Designing a nanobody against a DUF2935 protein

The target is a DUF2935 domain-containing protein from Neobacillus massiliamazoniensis, possibly just one domain of it.

Target sequence: MTPTFFNHMVNETEEAMRVFAALTSSQLPSPGPTIHQHLLWLQTAYGHAAGLTDEFDLVEKSWKNKSSEFEWYFQTFYIKAVGLAGYMRTQLAEFPALRRFNQEVNTILLLFMKFLSEVEELFAGKELQATFSQLILDHMYREECYYLTKLSQAAAGVPCPNCDPTKPRAGY

Starting nanobody (VHH): QVQLVESGGGLVQAGGSLRLSCAASGFTGNPYVTYWYRQAPGKEREWVAAILSLFGLTEYADSVKGRFTISRDNAKNTVYLQMNSLKPEDTAVYYCYVLRIKEYWGQGTQVTVSA

Structure prediction before any mutation:
């Protein structure tokens, strides 16, 4: 288990615990601005891209470069999300910079999910050398779908995604 | 210096086609995403399409899927937006946008679709 996977699991558990604690105290969860979802799920997306880069065989340099490109985007977006978090302490739920950011993230996630689908297809066809599995690729895809789902629920300008985070796409 | 210059806008009848160009200069090193946005009078800018700089993966807004195609010519460092089956609702100023650490916008090119 890589440090990235461990941190990923910790982050997901912390989110569930935060929501559960709010519900059990008879408090509604914070009117969860999209920034919280970004701070949680951009680190996860980075970890997925970094994991792919590590798991492609050394002979697959072109594919390593492609997943590394997504690492750079997710890291850059995370830095922006931290910068925007200050506006959440000022009670702004929506503002122009956040609306643009929500769209930018939505776009890059759709592109990453297309990338994951392409990798999954080629790996299943034995056209790629890598150490990941179909199960891991499907897990990554469904978590990005979940992130898009949460984003569409919290932000009026983000459409509901065309995916189901609760259904495995590939045979197990 | 980083520069983005859009071209190819104009007046066209409904059902017609236009091809927009975004010539980029000064981008070296790190990868970037090129976006097309558009802004109709009295409305906020809205996303239209995106393409990755390195391997050309693309995505589109639902309102333009099947009608618009974004593409890249790396030799010319130019991104294109081929717009087919144009509708009056497509009338807007179209902007090229690049996101890296900073945000870079072109000046915009006007597209007008008459009924």
């Amino acid at each position: 288990m890589t440090p990235t996977f461990f941190n990923h699991m910790v982050n997901e558990t912390e989110e569930a615990m935060r929501v559960f604690a709010a519900l059990t105290s008879s408090q509604l969860p914070s009117p969860g601005p999209t920034i919280h979802q970004h701070l949680l799920w951009l680190q996860t997306a980075y970890g997925h891209a970094a994991g792919l880069t590590d798991e492609f065989d050394l002979v697959e340099k072109s594919w390593k470069n492609k997943s590394s490109e997504f690492e750079w985007y997710f890291q850059t977006f995370y830095i922006k999300a931290v910068g925007l978090a200050g506006y959440m302490r000022t009670q702004l739920a929506e503002f122009p910079a956040l609306r643009r950011f929500n769209q930018e993230v939505n776009t890059i996630l759709l592109l990453f999910m297309k990338f994951l689908s392409e990798v999954e297809e080629l790996f299943a066809g034995k056209e790629l050398q890598a150490t990941f599995s179909q199960l891991i690729l499907d897990h990554m895809y469904r978590e990005e779908c979940y992130y898009l789902t949460k984003l569409s629920q919290a932000a009026a300008g983000v459409p509901c995604p065309n995916c189901d985070p609760t259904k495995p796409r590939a045979g197990y | 210096q980083v520069q983005l210059v859009e071209s190819g806008g104009g007046l066209v009848q409904a059902g017609g086609s236009l091809r927009l160009s975004c010539a980029a200069s000064g981008f070296t090193g790190n990868p970037y995403v090129t976006y097309w946005y558009r802004q109709a009078p009295g409305k906020e800018r809205e996303w239209v399409a995106a393409i990755l700089s390195l391997f050309g993966l693309t995505e589109y807004a639902d309102s333009v899927k099947g009608r618009f195609t974004i593409s890249r010519d790396n030799a010319k460092n130019t991104v294109y937006l081929q717009m087919n089956s144009l509708k009056p609702e497509d009338t807007a100023v179209y902007y090229c946008y690049v996101l890296r650490i900073k945000e870079y916008w072109g000046q915009g090119t006007q597209v007008t679709v008459s009924a």

The site is almost entirely helical. One stretch of the target presents K66, E69, F70, W72, Y73, F77 and K80, and another presents Q103, E104, T107, L110, L111, K114 and F115. Numbering runs sequentially along each chain rather than by an antibody scheme.

Every structure here is modelled, and every verdict on binding is a prediction from those models, not a measurement. Mutations are always in the nanobody, and each mutant is built from and compared with the current lead, initially the starting design.

1. Y32→R changes a CDR1 residue whose backbone hydrogen-bonds to target Y73. Predicted binding is much weaker, and the mutation is dropped. The model cannot place this nanobody reliably, so there are no contacts to explain why.

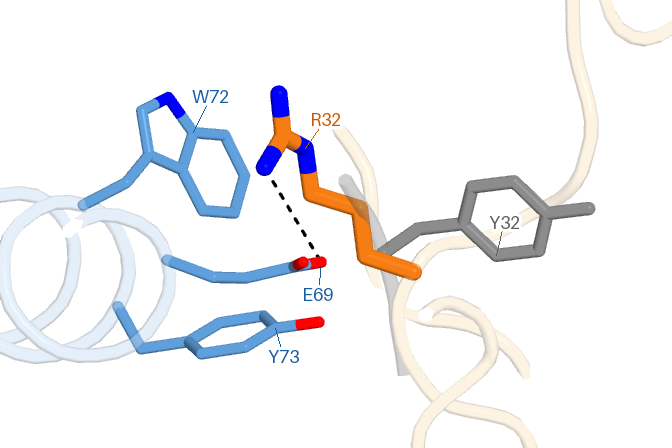
Y32→R beside target E69, W72 and Y73, with the old side chain gray, the new one orange and target residues blue. Only one of the repeated predictions is pictured each time, with dashes for its possible hydrogen bonds; some don't hold up in repeat predictions, and the text doesn't count them.

2. R100→K swaps a CDR3 arginine that only grazes target W72 and T76. The mutant ranks about level with the current lead and is not kept. Lysine merely brushes target T76, suggesting that neither side chain contributes much.

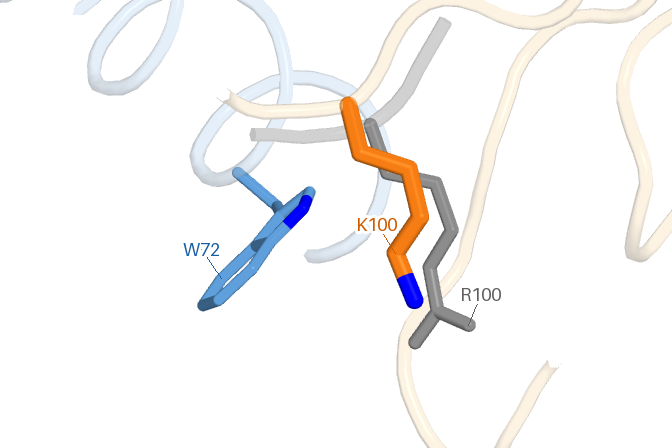
R100→K near target W72.

3. F55→I and L99→R come together. In CDR2, F55 lies against target K66, E69, F70 and F115; in CDR3, L99 meets target F77 and E104. Predicted affinity increases, making this the current lead. I55 gives up target F115 but adds a backbone hydrogen bond to target E69. The new R99 forms a salt bridge with target E104, though it sits near the like-charged target K80, which loses its bridge to nanobody E103. Either mutation could account for the gain.

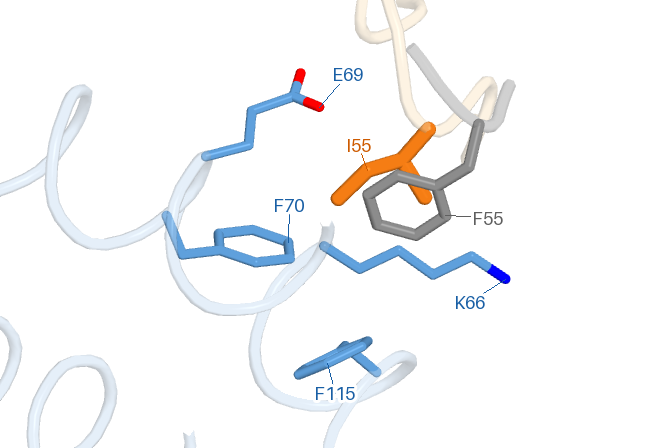
F55→I among target K66, E69, F70 and F115.

4. S53→D and L57→Q both alter CDR2, where S53 skims target E69 and Y73 and L57 rests on target F70 and F115. The pair ranks far worse and is discarded. No dependable complex emerges. An acid near target E69 and a polar amide on aromatic rings are both plausible causes.

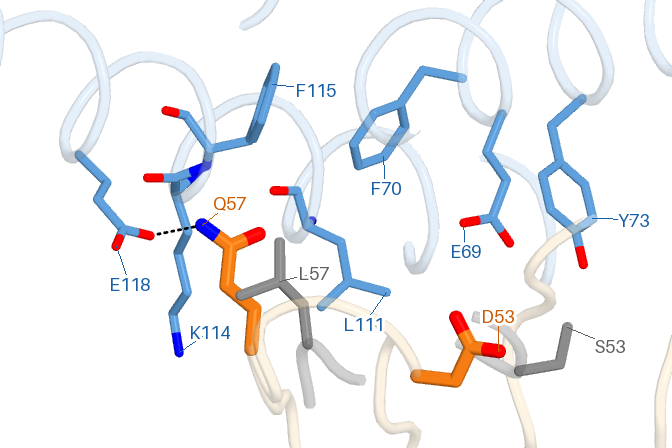
S53→D and L57→Q with target E69, F70, Y73, L111, K114, F115 and E118.

5. Y32→R returns, now alongside I55 and R99, with the tyrosine's backbone still bonded to target Y73. This time predicted binding is stronger, and the mutant becomes the current lead. R32 keeps that bond, lies along target W72 and Y73, and forms a salt bridge with target E69. Arginine's long stem and charged tip seem suited to rings beside an acid, but the contrast with mutant 1 shows that the benefit depends on the rest of the nanobody.

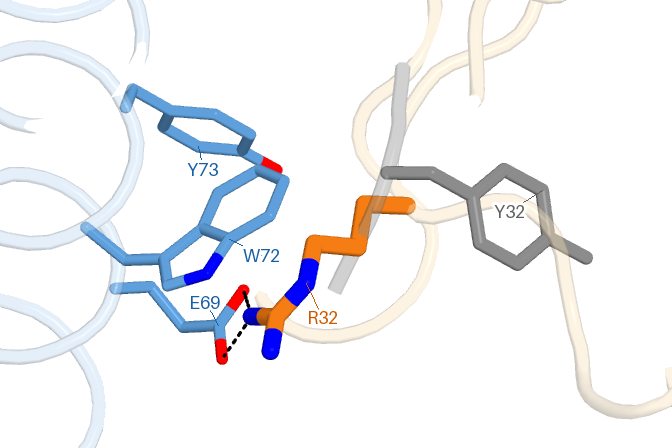
Y32→R next to target E69, W72 and Y73.

6. R99→Q neutralizes a CDR3 residue that bridges to target E104 while lying near the positive target K80 and R100. Predicted affinity is essentially unchanged, so arginine stays. Glutamine still touches target E104. Losing the attraction and the repulsions together may roughly cancel out.

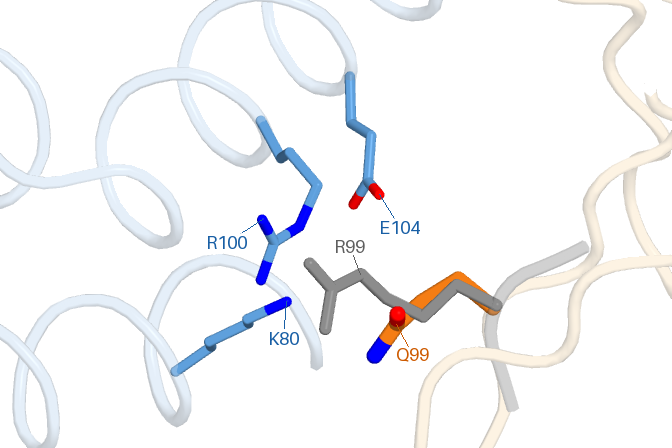
R99→Q with target K80, R100 and E104.

7. R32→N shortens the side chain that reaches target E69, W72 and Y73. The mutant ranks worse and is set aside. Only the backbone bond to target Y73 survives at this position, probably because asparagine lacks both the reach and the charge.

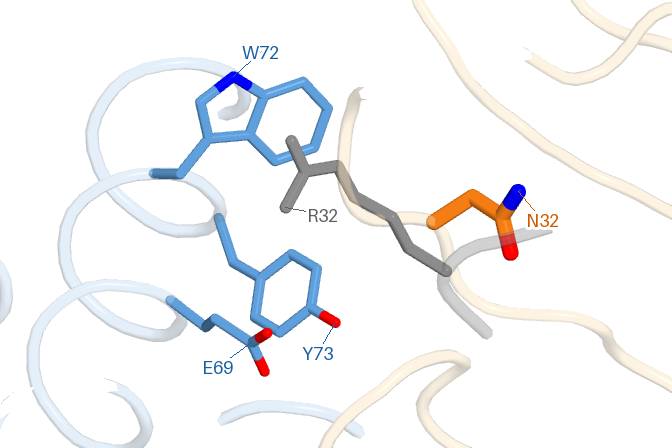
R32→N beside target E69, W72 and Y73.

8. This mutant combines R32→K, V33→T, T58→V and Y97→R. R32 engages target E69, W72 and Y73, while V33 grazes target Y73 and I108. T58 bonds through its backbone to target K114, and Y97 hydrogen-bonds to target E104. Predicted affinity decreases sharply, and none is kept. T33 gains a hydrogen bond to target Y73, V58 keeps the backbone bond, and R97 bridges to target E104, but K32 touches only target E69. That lost grip on the rings may matter, though no mutation is isolated here.

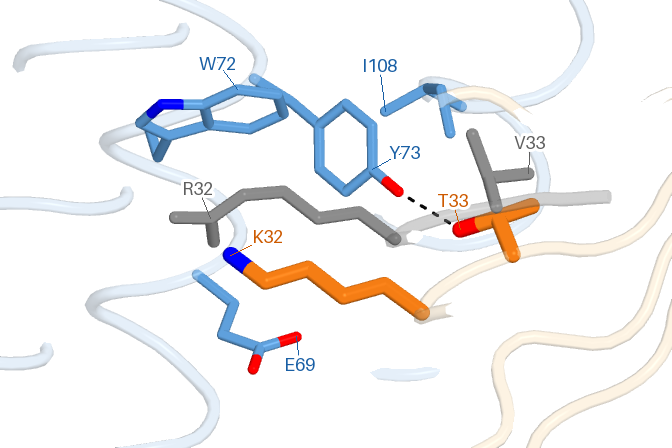
R32→K and V33→T with target E69, W72, Y73 and I108.

9. I55→N puts a polar group where CDR2 nestles against target K66, E69 and F70. Predicted binding is far weaker, and isoleucine remains. N55 reaches only target K66, and nanobody L52 loses target Y73. This spot appears to need a nonpolar side chain to cover target F70.

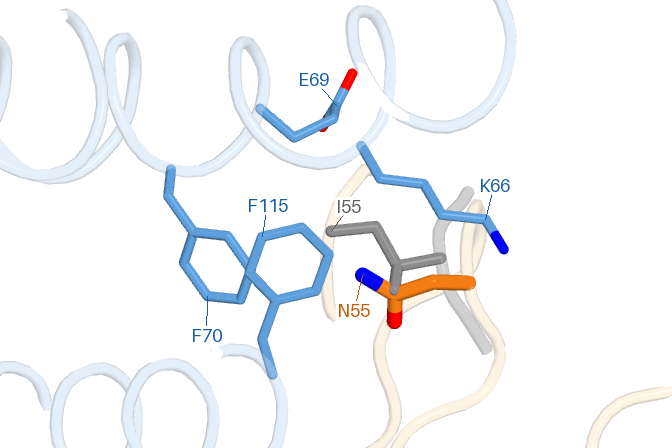
I55→N among target K66, E69, F70 and F115.

10. E59→D trims one methylene from a CDR2 residue that lies across target L110 and L111 and forms a salt bridge with target K114. The mutant ranks far worse and is not adopted. D59 retains only target L111. The charge is the same, so length is the likely issue: glutamate can span the leucines and still reach the lysine.

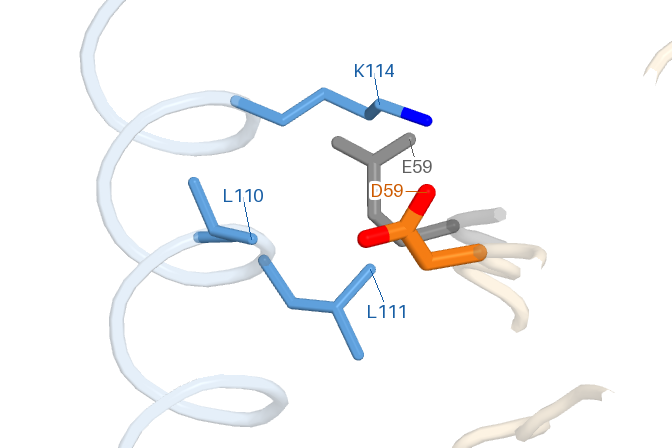
E59→D with target L110, L111 and K114.

11. V33→G, L57→F, E59→M and Y97→E are made at once. V33 brushes target Y73 and I108, L57 now contacts target K114 and F115, E59 bridges to target K114, and Y97 bonds to target E104. Predicted affinity falls steeply, leaving the current lead in place. The binding mode is too uncertain to read. Removing the bridge and setting an acid beside target E104 could each hurt.

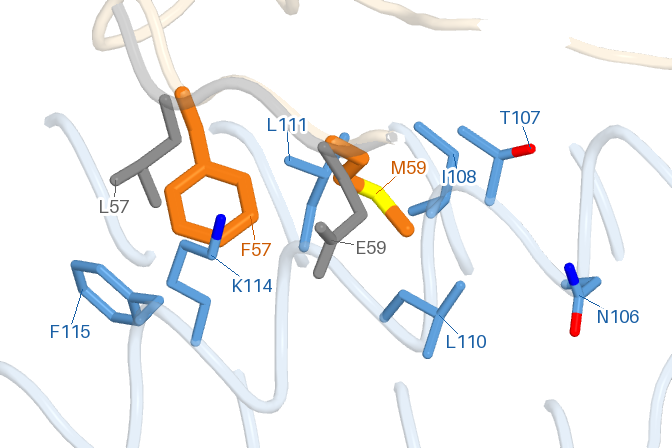
E59→M and L57→F, overlaid on the earlier design's pose, with target N106, T107, I108, L110, L111, K114 and F115.

12. R32→K is joined by L52→V, L54→H and I55→L in CDR2. R32 meets target E69, W72 and Y73, and L52 sits against target F70, Y73 and L111. L54 touches target E69, and I55 covers target K66, E69 and F70. The combination ranks far worse and is dropped. Without a trustworthy model of the complex, the cause stays open, although mostly conservative swaps evidently need not be harmless together.

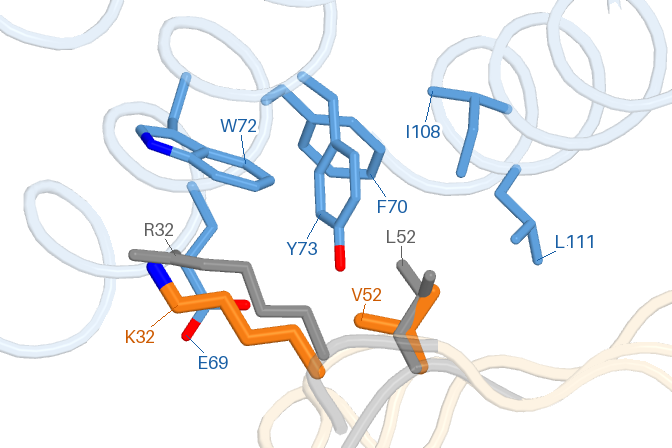
R32→K and L52→V with target E69, F70, W72, Y73, I108 and L111.

13. Next come V33→D, Y35→H, L54→K and E59→F. In CDR1, V33 skims target Y73 and I108, and Y35 contacts target E104 and T107. L54 leans on target E69, and E59 pairs with target K114. Predicted binding is much weaker, so nothing carries forward. The nanobody finds no convincing placement. A charge near nonpolar groups at 33 and the missing acid at 59 are possible reasons.

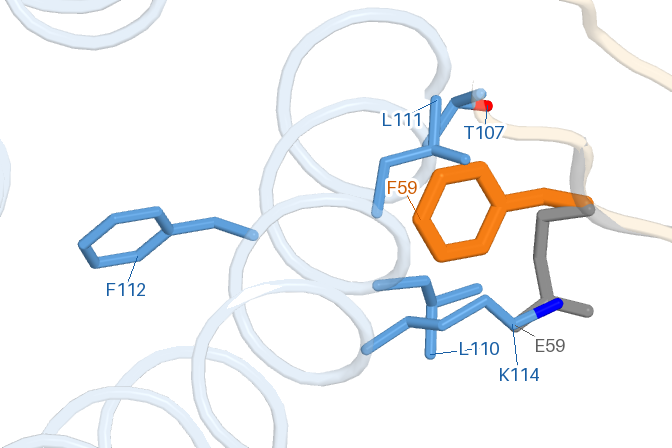
E59→F, overlaid on the earlier design's pose, with target T107, L110, L111, F112 and K114.

14. R32→V places a small branched residue where arginine contacts target E69, W72 and Y73. Predicted affinity decreases greatly, and arginine is retained. V32 hardly reaches target Y73 and lacks even the backbone bond that asparagine kept, which may explain the larger loss.

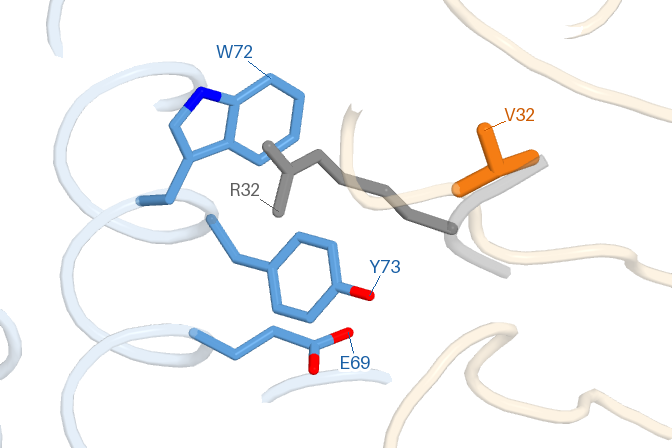
R32→V beside target E69, W72 and Y73.

15. L52→I moves the branch point of a CDR2 side chain seated against target F70, Y73 and L111. This mutant ranks worse, so leucine stays. I52 loses target Y73, and the bridge from nanobody E59 to target K114 also disappears. Shape seems to matter here as well as hydrophobicity.

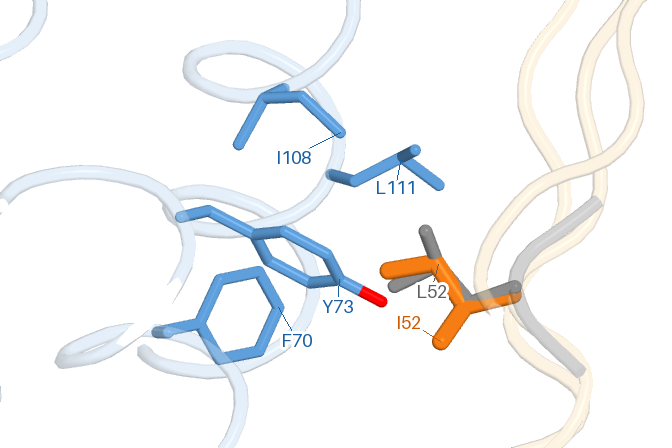
L52→I with target F70, Y73, I108 and L111.

16. P31→R, V33→I, L54→R and R100→S span all three CDRs. P31 has no steady contact in the current lead, V33 grazes target Y73 and I108, L54 touches target E69, and nanobody R100 brushes target K80. Predicted affinity increases, and all four enter the current lead. R31 lies against target E69 and W72, I33 reaches target Y73 and F77, and S100 only skims target W72 and T76. R54 takes over the salt bridge to target E69 from R32, which keeps just its backbone bond. Fuller coverage of the rings may help, but the credit cannot be divided.

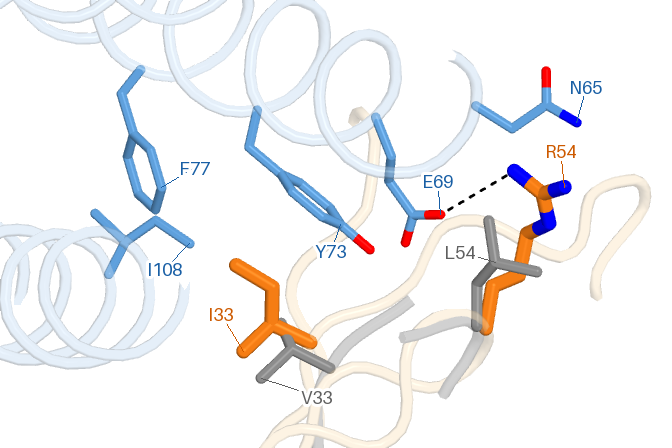
L54→R and V33→I with target N65, E69, Y73, F77 and I108.

17. I101→Y enlarges a CDR3 residue that rests on target W72. The ranking hardly moves, and isoleucine is kept. Tyrosine only grazes target W72 and T76, while nanobody I33 gains target I108, so the extra bulk seems to bring no net benefit.

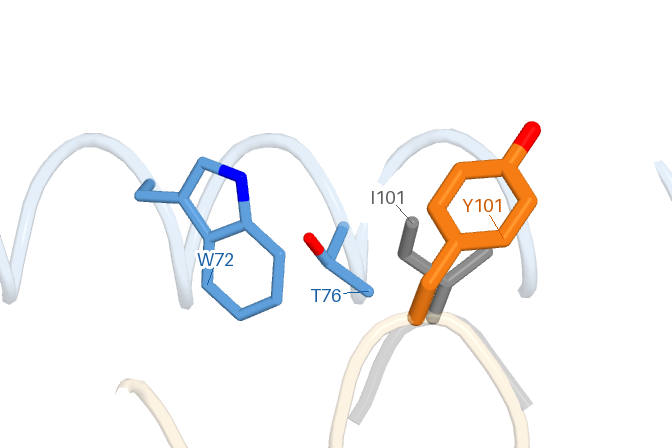
I101→Y near target W72 and T76.

The best design overall is mutant 16, carrying P31→R, Y32→R, V33→I, L54→R, F55→I, L99→R and R100→S. It ranks far better than the start, and its interface is predicted with confidence.

Final sequence: QVQLVESGGGLVQAGGSLRLSCAASGFTGNRRITYWYRQAPGKEREWVAAILSRIGLTEYADSVKGRFTISRDNAKNTVYLQMNSLKPEDTAVYYCYVRSIKEYWGQGTQVTVSA

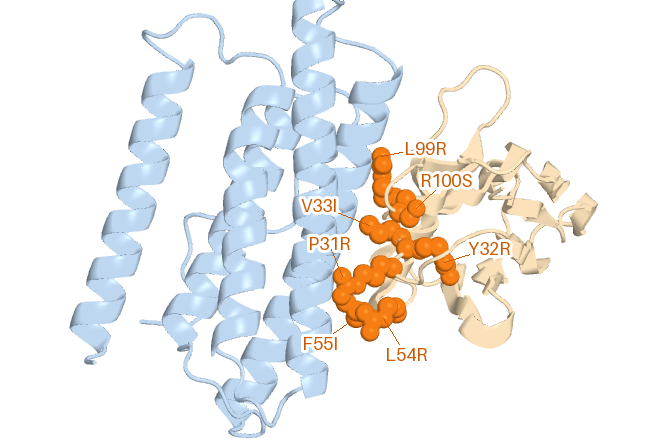
The whole final complex, with the target pale blue, the nanobody pale orange and side chains that differ from the start as orange spheres.

The predictions favor a nanobody that covers the target's aromatic patch and pairs with the charges around it. Target F70, Y73, F77 and L111 suit well-fitted nonpolar side chains: leucine at nanobody position 52, isoleucine at 55 and, on less direct evidence, isoleucine at 33 and leucine at 57. Target E69 is matched by arginine, from position 32 or 54, and position 32 also supplies a backbone bond to target Y73. Target K114 calls for the full reach of glutamate at 59, beside the backbone bond from 58. Nanobody Y35, Y97 and framework W47 cover the region around target E104 and T107, while 99, 100 and 101 tolerate some variation.

The models argue against short side chains at 32, a polar one at 55, a shortened acid at 59 and isoleucine at 52. They also caution against judging a mutation apart from its neighbours, since the same arginine at 32 is predicted to weaken one design and strengthen another.